# Antibody side chains at the surface of a bacterial ferredoxin-type protein

The site on this target, a bacterial 4Fe-4S ferredoxin-type domain-containing protein, poses a mixed chemical problem. Short helices expose leucine and methionine beside acidic side chains, lysines and loop backbone, so an antibody must cover nonpolar surface while giving partners to the polar groups it shields from water.

Target sequence: MGKVLRDYEVYLVYVDSDRCDSCEECVLMCPTDVFEMPHKAIPVRPQNCLGCLTCTALCKSDAIIITEI

Starting antibody Fv: VH: EVQLLESGGGLVQPGGSLRLSCAASGFTFRNSNMSWVRQAPGKGLEWVSSIYPDGDTIYYADSVKGRFTISRDNSKNTLYLQMNSLRAEDTAVYYCARFIYGDKYSPNSDPVWGQGTTVTVSS VL: QAVLTQPASLSASPGASASLTCTLRSGISVGRNLIYWYQQKPGSPPQYLLRYFSDFSKQQGSGVPSRFSGSKDASANAGILLISGLQSEDEADYYCMIRDDGRYVFGGGTKLTVL

This is the structural model for those sequences.
Amino acid sequence: MGKVLRDYEVYLVYVDSDRCDSCEECVLMCPTDVFEMPHKAIPVRPQNCLGCLTCTALCKSDAIIITEI
Amino acid sequence: EVQLLESGGGLVQPGGSLRLSCAASGFTFRNSNMSWVRQAPGKGLEWVSSIYPDGDTIYYADSVKGRFTISRDNSKNTLYLQMNSLRAEDTAVYYCARFIYGDKYSPNSDPVWGQGTTVTVSS
Amino acid sequence: QAVLTQPASLSASPGASASLTCTLRSGISVGRNLIYWYQQKPGSPPQYLLRYFSDFSKQQGSGVPSRFSGSKDASANAGILLISGLQSEDEADYYCMIRDDGRYVFGGGTKLTVL
């Protein structure tokens, strides 16, 4: 068990566009560049997510949900 | 090089109007949240208004709501502030600012301020 | 009840450290806020220093010396700007800023004197 399981950890990244207030802070502060904006945040590179949860803590509209799969 | 250059300040009587402009260059203006911030003589910074790239998502400070209108022209890379019903307490240096820019890996992602334009409201 | 409270002034000696605080009002958690810091010298516009959310999520302004750093004191509900190795050119006004409910809010500013 060990390091192979850590290498394949995958996260579902979901943004509730109705809650999102378009502040862009998650785009700015995500260390692995998961999100982009046209109008609302979109997880365009969810495979890059490390599970650090910075975006969920930062998002004061509670629009972002991160789930380990 | 990212630059913001304000213009349109001047001396105006109470109840008068002014329109400020901010010419932007060196970044993709149409994708940027833009803000106005003011500073009265000898006082601190006061956020005035922000406008999102869509031109429709707009926020105002309570002190200016109903009197000031922020707008943008993305084809001219220009931010505007229409100031109506001016009062003595609106006297300040007005700064154009960009606090958020989505390209976090570029040196151009930093918040940037213009030089300011001075508005004086006096009889 | 100001949203952000900064002490009006602070003095420190050359070569020492200065710790500038930005206290958020009750009901607004420092842990949920990205704290921006600006320096302003007389007659000039503000200049960006850094923004801090956590040690894993922070950004230093381009050309800003590493002796400027951000942190948070959760028990005080405050953001902190630390300036180490103080130099005479660090004498300036310092402002914190957050985004609150679609609005930006500045602290009242701290005048740092280097004596």

All structures and outcomes here come from computation, and none is measured. Numbering is sequential along each chain. Residues marked heavy or light belong to the antibody, and all others to the target. Each trial modifies the incumbent, the best design so far, and its mutations are carried forward only where stated.

## Trial 1. Light Arg51His + light Phe53Thr + light Arg99Tyr

Light Arg51 rests on Leu28, and light Phe53 covers Thr54, Ala57 and Leu58. Light Arg99 forms salt bridges with Asp21 and Glu25 and contacts Cys23 and Lys60. With these mutations in place, predicted binding falls sharply. No reliable pose emerges; lost charge pairing and nonpolar cover may both contribute.

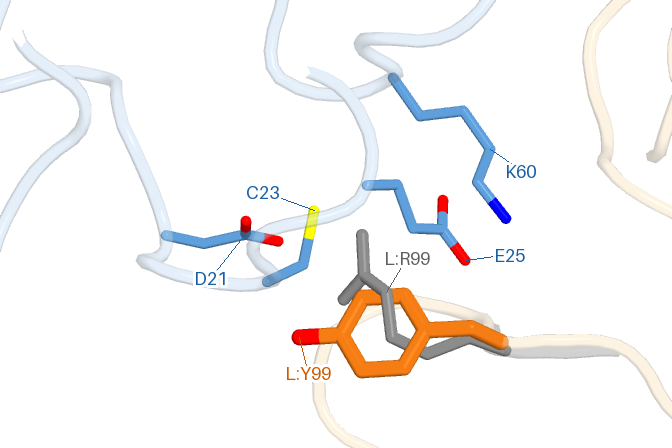
Light Arg99Tyr is overlaid on the earlier pose near Asp21, Cys23, Glu25 and Lys60, with the old side chain gray, the new orange and target residues blue. Here and below, any dashes link polar atoms that lie close in one sampled model; the text counts only contacts that most of the models share.

## Trial 2. Light Leu34Lys

Light Leu34 lies against Glu25 and Met29. If lysine replaces it, the incumbent is expected to remain much the better binder. The variant cannot be placed confidently. Burying a charge beside Met29 probably costs more than pairing with Glu25 could return.

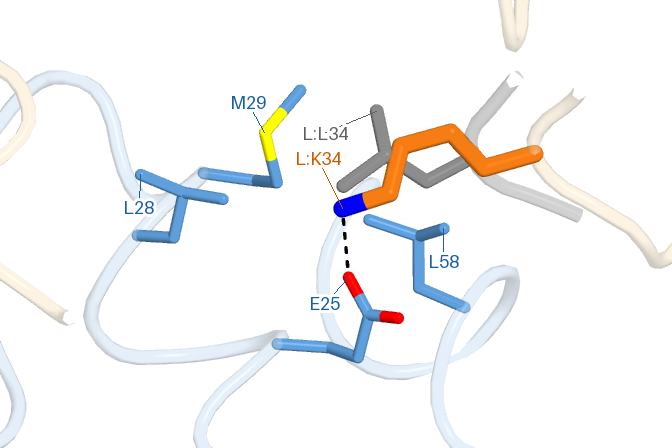
Light Leu34Lys is shown with Glu25, Leu28, Met29 and Leu58.

## Trial 3. Heavy Tyr52Phe

Heavy Tyr52 leans on the loop at Ser22 and Cys23. Bearing phenylalanine, the antibody is predicted to bind less strongly. Its pose is uncertain. The hydroxyl appears useful, although the tyrosine's contacts do not show why.

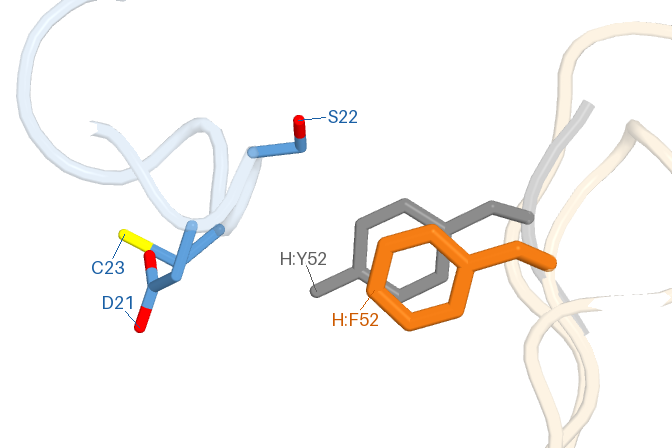
Heavy Tyr52Phe is shown with Asp21, Ser22 and Cys23.

## Trial 4. Light Phe53Tyr

Light Phe53 sits on the helical patch of Thr54, Ala57 and Leu58. For this mutation, the prediction is weakened binding relative to the incumbent. No dependable pose results, but a hydroxyl plausibly suits this largely nonpolar patch poorly.

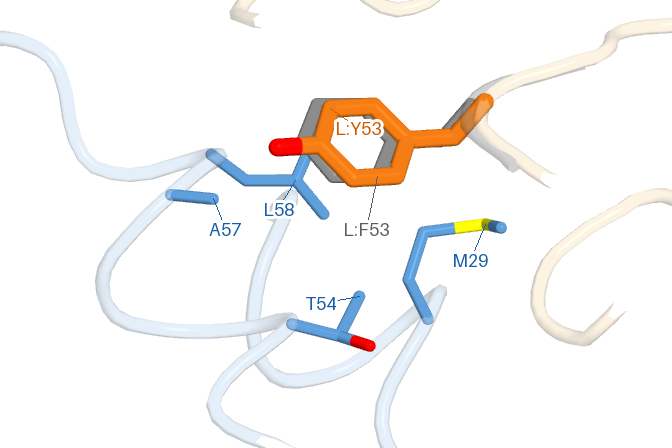
Light Phe53Tyr is shown with Met29, Thr54, Ala57 and Leu58.

## Trial 5. Heavy Lys104Ala + heavy Tyr105Arg + light Arg51Tyr

Heavy Lys104 hydrogen-bonds to the Cys30 backbone and, like light Arg51, touches Leu28. Heavy Tyr105 grazes Asp33. Computed against the incumbent, the outcome is strongly negative for binding. The geometry is unresolved; disturbed packing around Leu28 is possible, but no single mutation can be blamed.

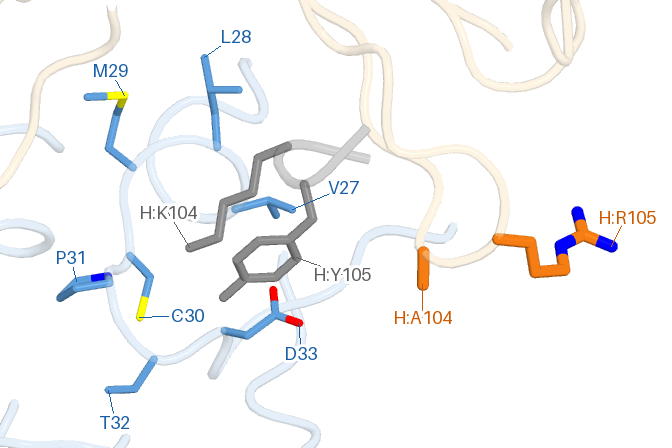
Heavy Lys104Ala + heavy Tyr105Arg is overlaid on the earlier pose beside the stretch from Val27 to Asp33.

## Trial 6. Heavy Gly102Asn

Heavy Gly102, in CDR-H3, scarcely reaches Glu24 and Val27. Against the incumbent, the variant's predicted binding is much stronger, and the mutation is carried forward.

The asparagine hydrogen-bonds to the Glu24 side chain and the backbone of Glu24 and Leu28, while lying against Val27 and Leu28. Light Ser57 also gains a hydrogen bond to Thr54. A small amide likely fills space that glycine leaves empty and satisfies the surrounding polar groups.

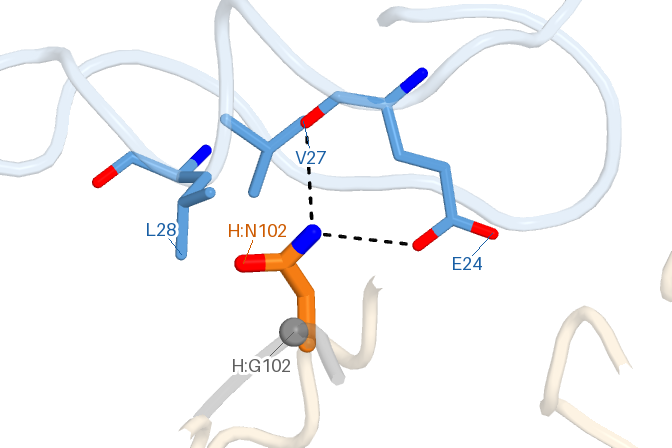
Heavy Gly102Asn is shown with Glu24, Val27 and Leu28.

## Trial 7. Heavy Asn102Leu + light Phe53Tyr + light Ser57Leu

Heavy Asn102 hydrogen-bonds to Glu24 and Leu28, light Phe53 covers its helical patch, and light Ser57 hydrogen-bonds to Thr54. With these mutations present, modelled binding drops steeply. No pose is trustworthy. Leucine side chains cannot supply those hydrogen bonds, which may compound the cost of light Phe53Tyr alone.

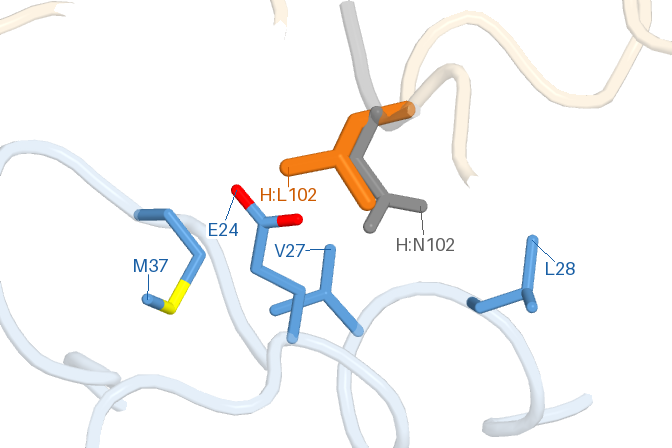
Heavy Asn102Leu is shown with Glu24, Val27, Leu28 and Met37.

## Trial 8. Heavy Pro53Ala + heavy Thr57Tyr + heavy Ser109Pro

Heavy Pro53 and heavy Thr57, in CDR-H2, make no persistent contact, and heavy Ser109 only brushes Leu28. If these mutations go ahead, the incumbent is predicted to be outperformed, so all are carried forward.

Heavy Tyr57 reaches Asp21 and Ser22 and hydrogen-bonds to Lys40 and the Cys20 backbone. Heavy Pro109 settles on Leu28, while heavy Ala53 stays out of contact. Elsewhere, heavy Asp54 meets His39, and Glu25 gains a hydrogen bond from light Tyr36 but loses its salt bridge with light Arg99. The tyrosine's reach and the proline's packing are plausible causes, though neither is isolated.

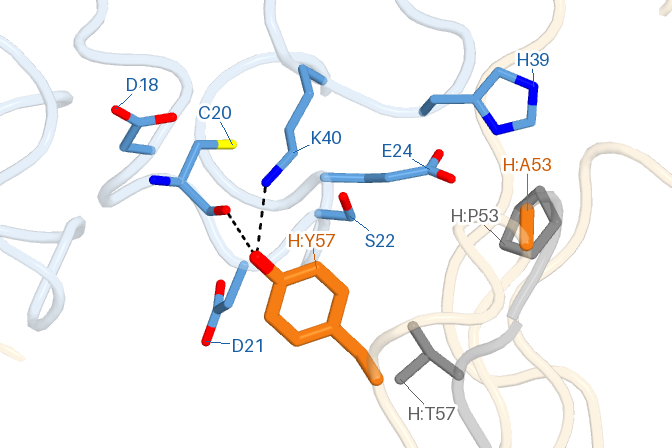
Heavy Thr57Tyr + heavy Pro53Ala is shown with target residues including Cys20, Asp21, Ser22, His39 and Lys40.

## Trial 9. Light Arg32Ile

Light Arg32, in CDR-L1, hydrogen-bonds to the backbone of Thr56, Ala57 and Cys59, lies along Lys60 and pairs with Asp62. Bearing isoleucine, the antibody is expected to bind less strongly.

The new residue touches Ala57 and bonds to Lys60 through its backbone, but the arginine's network disappears, as does the bond from light Arg99 to Lys60. The carbonyls at this helix end probably favor a positively charged donor.

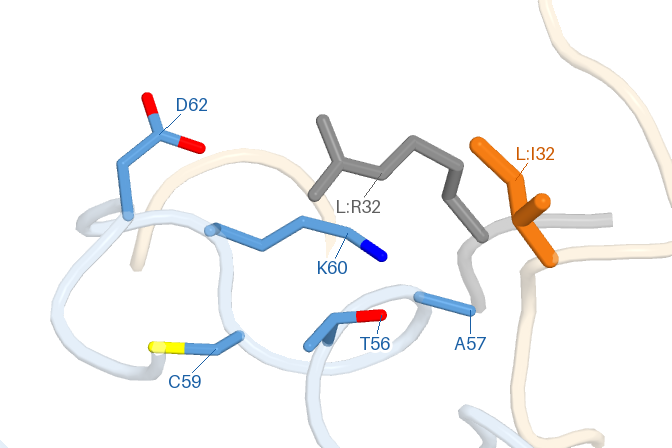
Light Arg32Ile is shown with Thr56, Ala57, Cys59, Lys60 and Asp62.

## Trial 10. Heavy Asp54Gly

Heavy Asp54 hydrogen-bonds to Ser22 and touches His39. For this mutation, the prediction is essentially unchanged binding, and the incumbent stays. Glycine keeps neither contact, suggesting that they contribute little on balance.

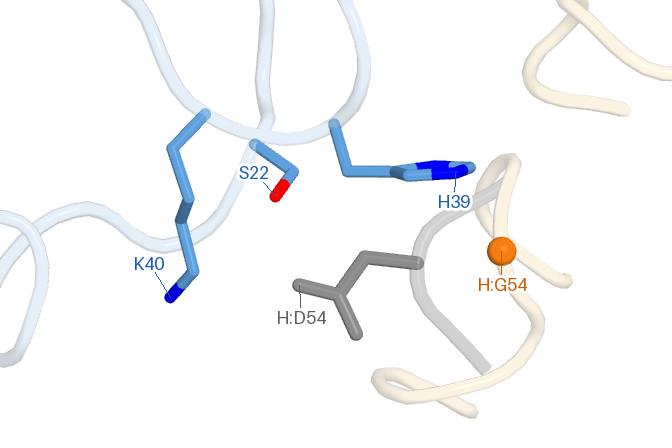
Heavy Asp54Gly is shown with Ser22, His39 and Lys40.

## Trial 11. Heavy Ala53Leu + light Phe53Gln + light Asp100Gln

Heavy Ala53 has no lasting target contact, light Phe53 covers Thr54, Ala57 and Leu58, and light Asp100 skims Lys60. The computed outcome against the incumbent is strongly negative for binding. Placement is unreliable. Trading the aromatic ring for an amide may hurt, but its share cannot be separated.

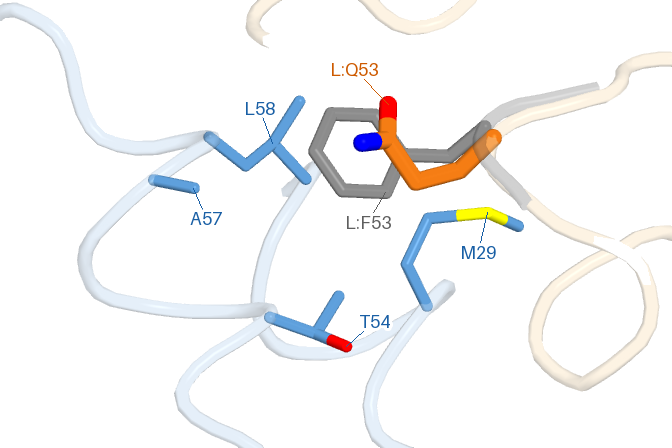
Light Phe53Gln is overlaid on the earlier pose near Met29, Thr54, Ala57 and Leu58.

## Trial 12. Heavy Tyr101Glu

Heavy Tyr101 makes only marginal contact with Glu24. Against the incumbent, the variant's modelled binding is much weaker. The antibody adopts a different pose, with no steady contact from the glutamate. Repulsion from the acidic surface or lost support for CDR-H3 could be responsible.

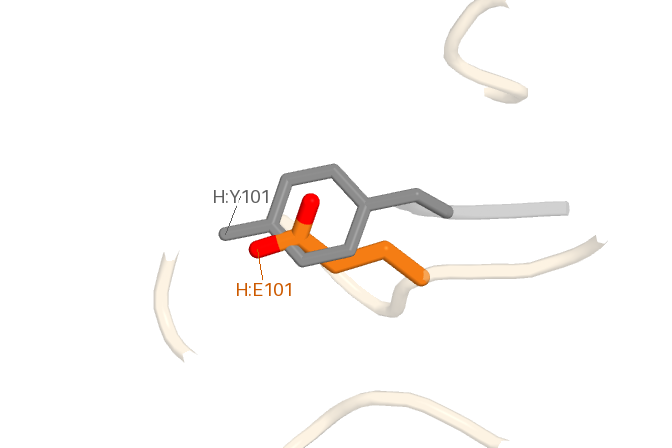
Heavy Tyr101Glu is shown with the old antibody overlaid on the new pose and no target residue near enough to draw.

## Trial 13. Light Arg32Phe

Light Arg32 engages Asp62, Lys60 and the backbone of Thr56, Ala57 and Cys59. With phenylalanine in place, predicted binding falls sharply. Like isoleucine, it touches Ala57 and bonds to Lys60 through its backbone, and in both variants heavy Asp54 leaves His39. The missing polar network is again the likely cause, though the contacts do not explain the larger penalty.

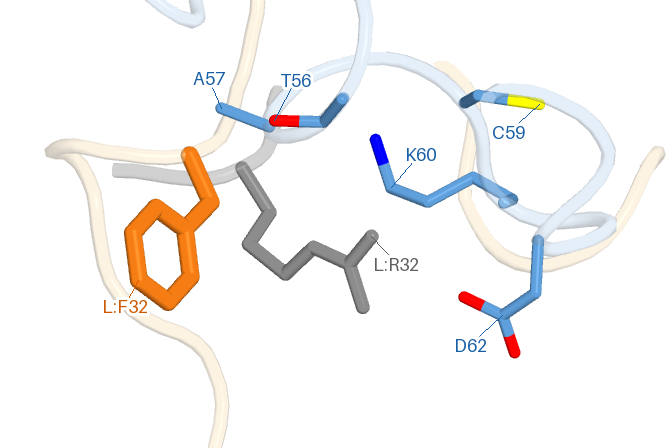
Light Arg32Phe is shown with Thr56, Ala57, Cys59, Lys60 and Asp62.

## Trial 14. Heavy Asn33Leu + light Arg51Leu + light Arg99Ser

Heavy Asn33 hydrogen-bonds to the Ser22 backbone, and light Arg51 touches Leu28. Light Arg99 pairs with Asp21 and contacts Cys23, Glu25 and Lys60. If these mutations proceed, the incumbent is predicted to remain by far the better binder. No convincing pose emerges; the loss of polar partners for Asp21 and Ser22 may contribute.

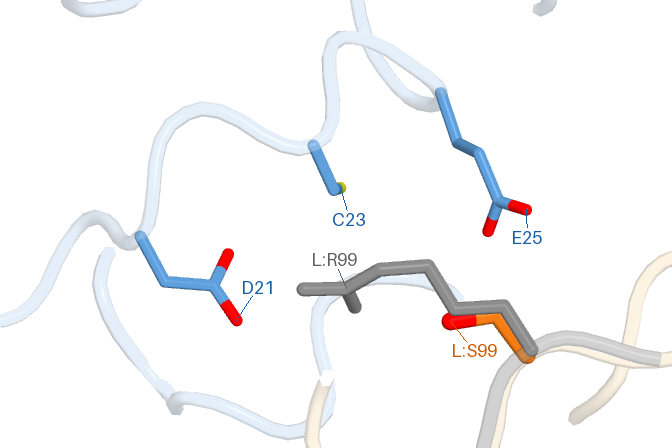
Light Arg99Ser is overlaid on the earlier pose near Asp21, Cys23 and Glu25.

## Trial 15. Light Ser57Ala

In the incumbent, light Ser57 touches Met29 and hydrogen-bonds to its backbone. Bearing alanine, the antibody is predicted to bind more strongly, and the mutation is carried forward. Only the packing against Met29 remains. The serine's hydrogen bond perhaps fails to repay the cost of removing its hydroxyl from water.

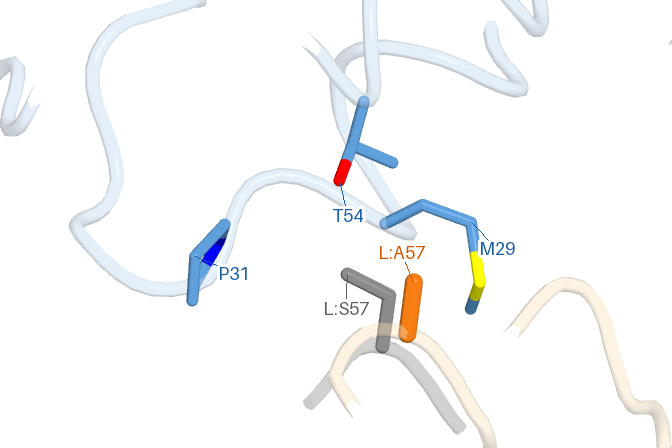
Light Ser57Ala is shown with Met29, Pro31 and Thr54.

## Trial 16. Light Arg51Pro

Light Arg51 reaches Leu28 from the framework. For this mutation, the prediction is greatly weakened binding. Proline only grazes Met29. Although light Gln59 gains a hydrogen bond to the Leu28 backbone, heavy Asn102 loses its packing on Leu28 and light Arg32 its bond to Thr56. Proline may distort the framework strand and shift neighboring loops.

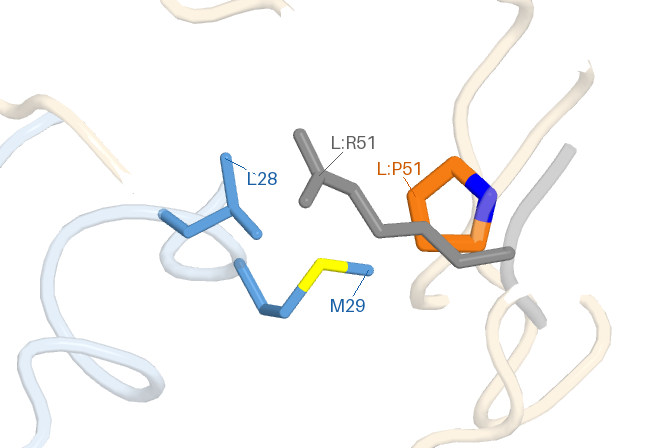
Light Arg51Pro is shown with Leu28 and Met29.

## Trial 17. Light Leu34Arg

Light Leu34 still rests against Glu25 and Met29. Computed against the incumbent, arginine is strongly negative for binding. The pose is undetermined. As with lysine, a long, charged side chain seems ill suited to this position.

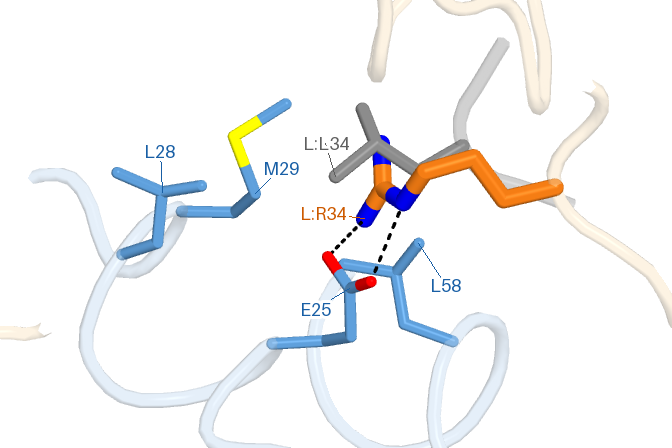
Light Leu34Arg is shown with Glu25, Leu28, Met29 and Leu58.

## The resulting design

The best design overall carries heavy Pro53Ala + heavy Thr57Tyr + heavy Gly102Asn + heavy Ser109Pro + light Ser57Ala. It is predicted to bind far better than the start, with a confidently modelled interface.

Final sequence: VH: EVQLLESGGGLVQPGGSLRLSCAASGFTFRNSNMSWVRQAPGKGLEWVSSIYADGDYIYYADSVKGRFTISRDNSKNTLYLQMNSLRAEDTAVYYCARFIYNDKYSPNPDPVWGQGTTVTVSS VL: QAVLTQPASLSASPGASASLTCTLRSGISVGRNLIYWYQQKPGSPPQYLLRYFSDFAKQQGSGVPSRFSGSKDASANAGILLISGLQSEDEADYYCMIRDDGRYVFGGGTKLTVL

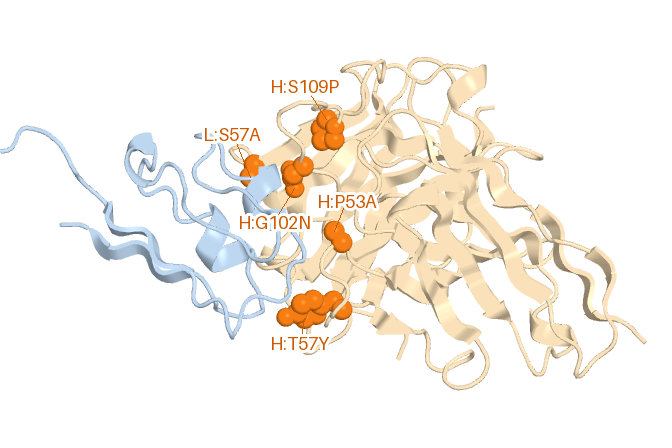
The whole final complex is shown with the target pale blue, the antibody pale orange and side chains that differ from the start as orange spheres.

## What the predictions favor

At the target's polar groups, the predictions favor hydrogen-bonding side chains: light Arg32 for Asp62 and the nearby helix end, and heavy Asn102 for Glu24. Heavy Tyr52 is preferred over phenylalanine. On the exposed helices they favor nonpolar cover, with light Leu34 and a small light Ala57 against Met29, and light Phe53 over Ala57 and Leu58.

Heavy Tyr57 by Lys40, heavy Pro109 on Leu28 and light Arg99 paired with Asp21 also belong to the favored interface, but their support comes only from combined mutations. Heavy Asp54 appears dispensable.

The predictions argue against positive charge in place of light Leu34, hydrophobic replacements for light Arg32, added polarity at light Phe53 and proline in place of light Arg51. They also disfavor an acid in place of heavy Tyr101, even though that tyrosine hardly contacts the target.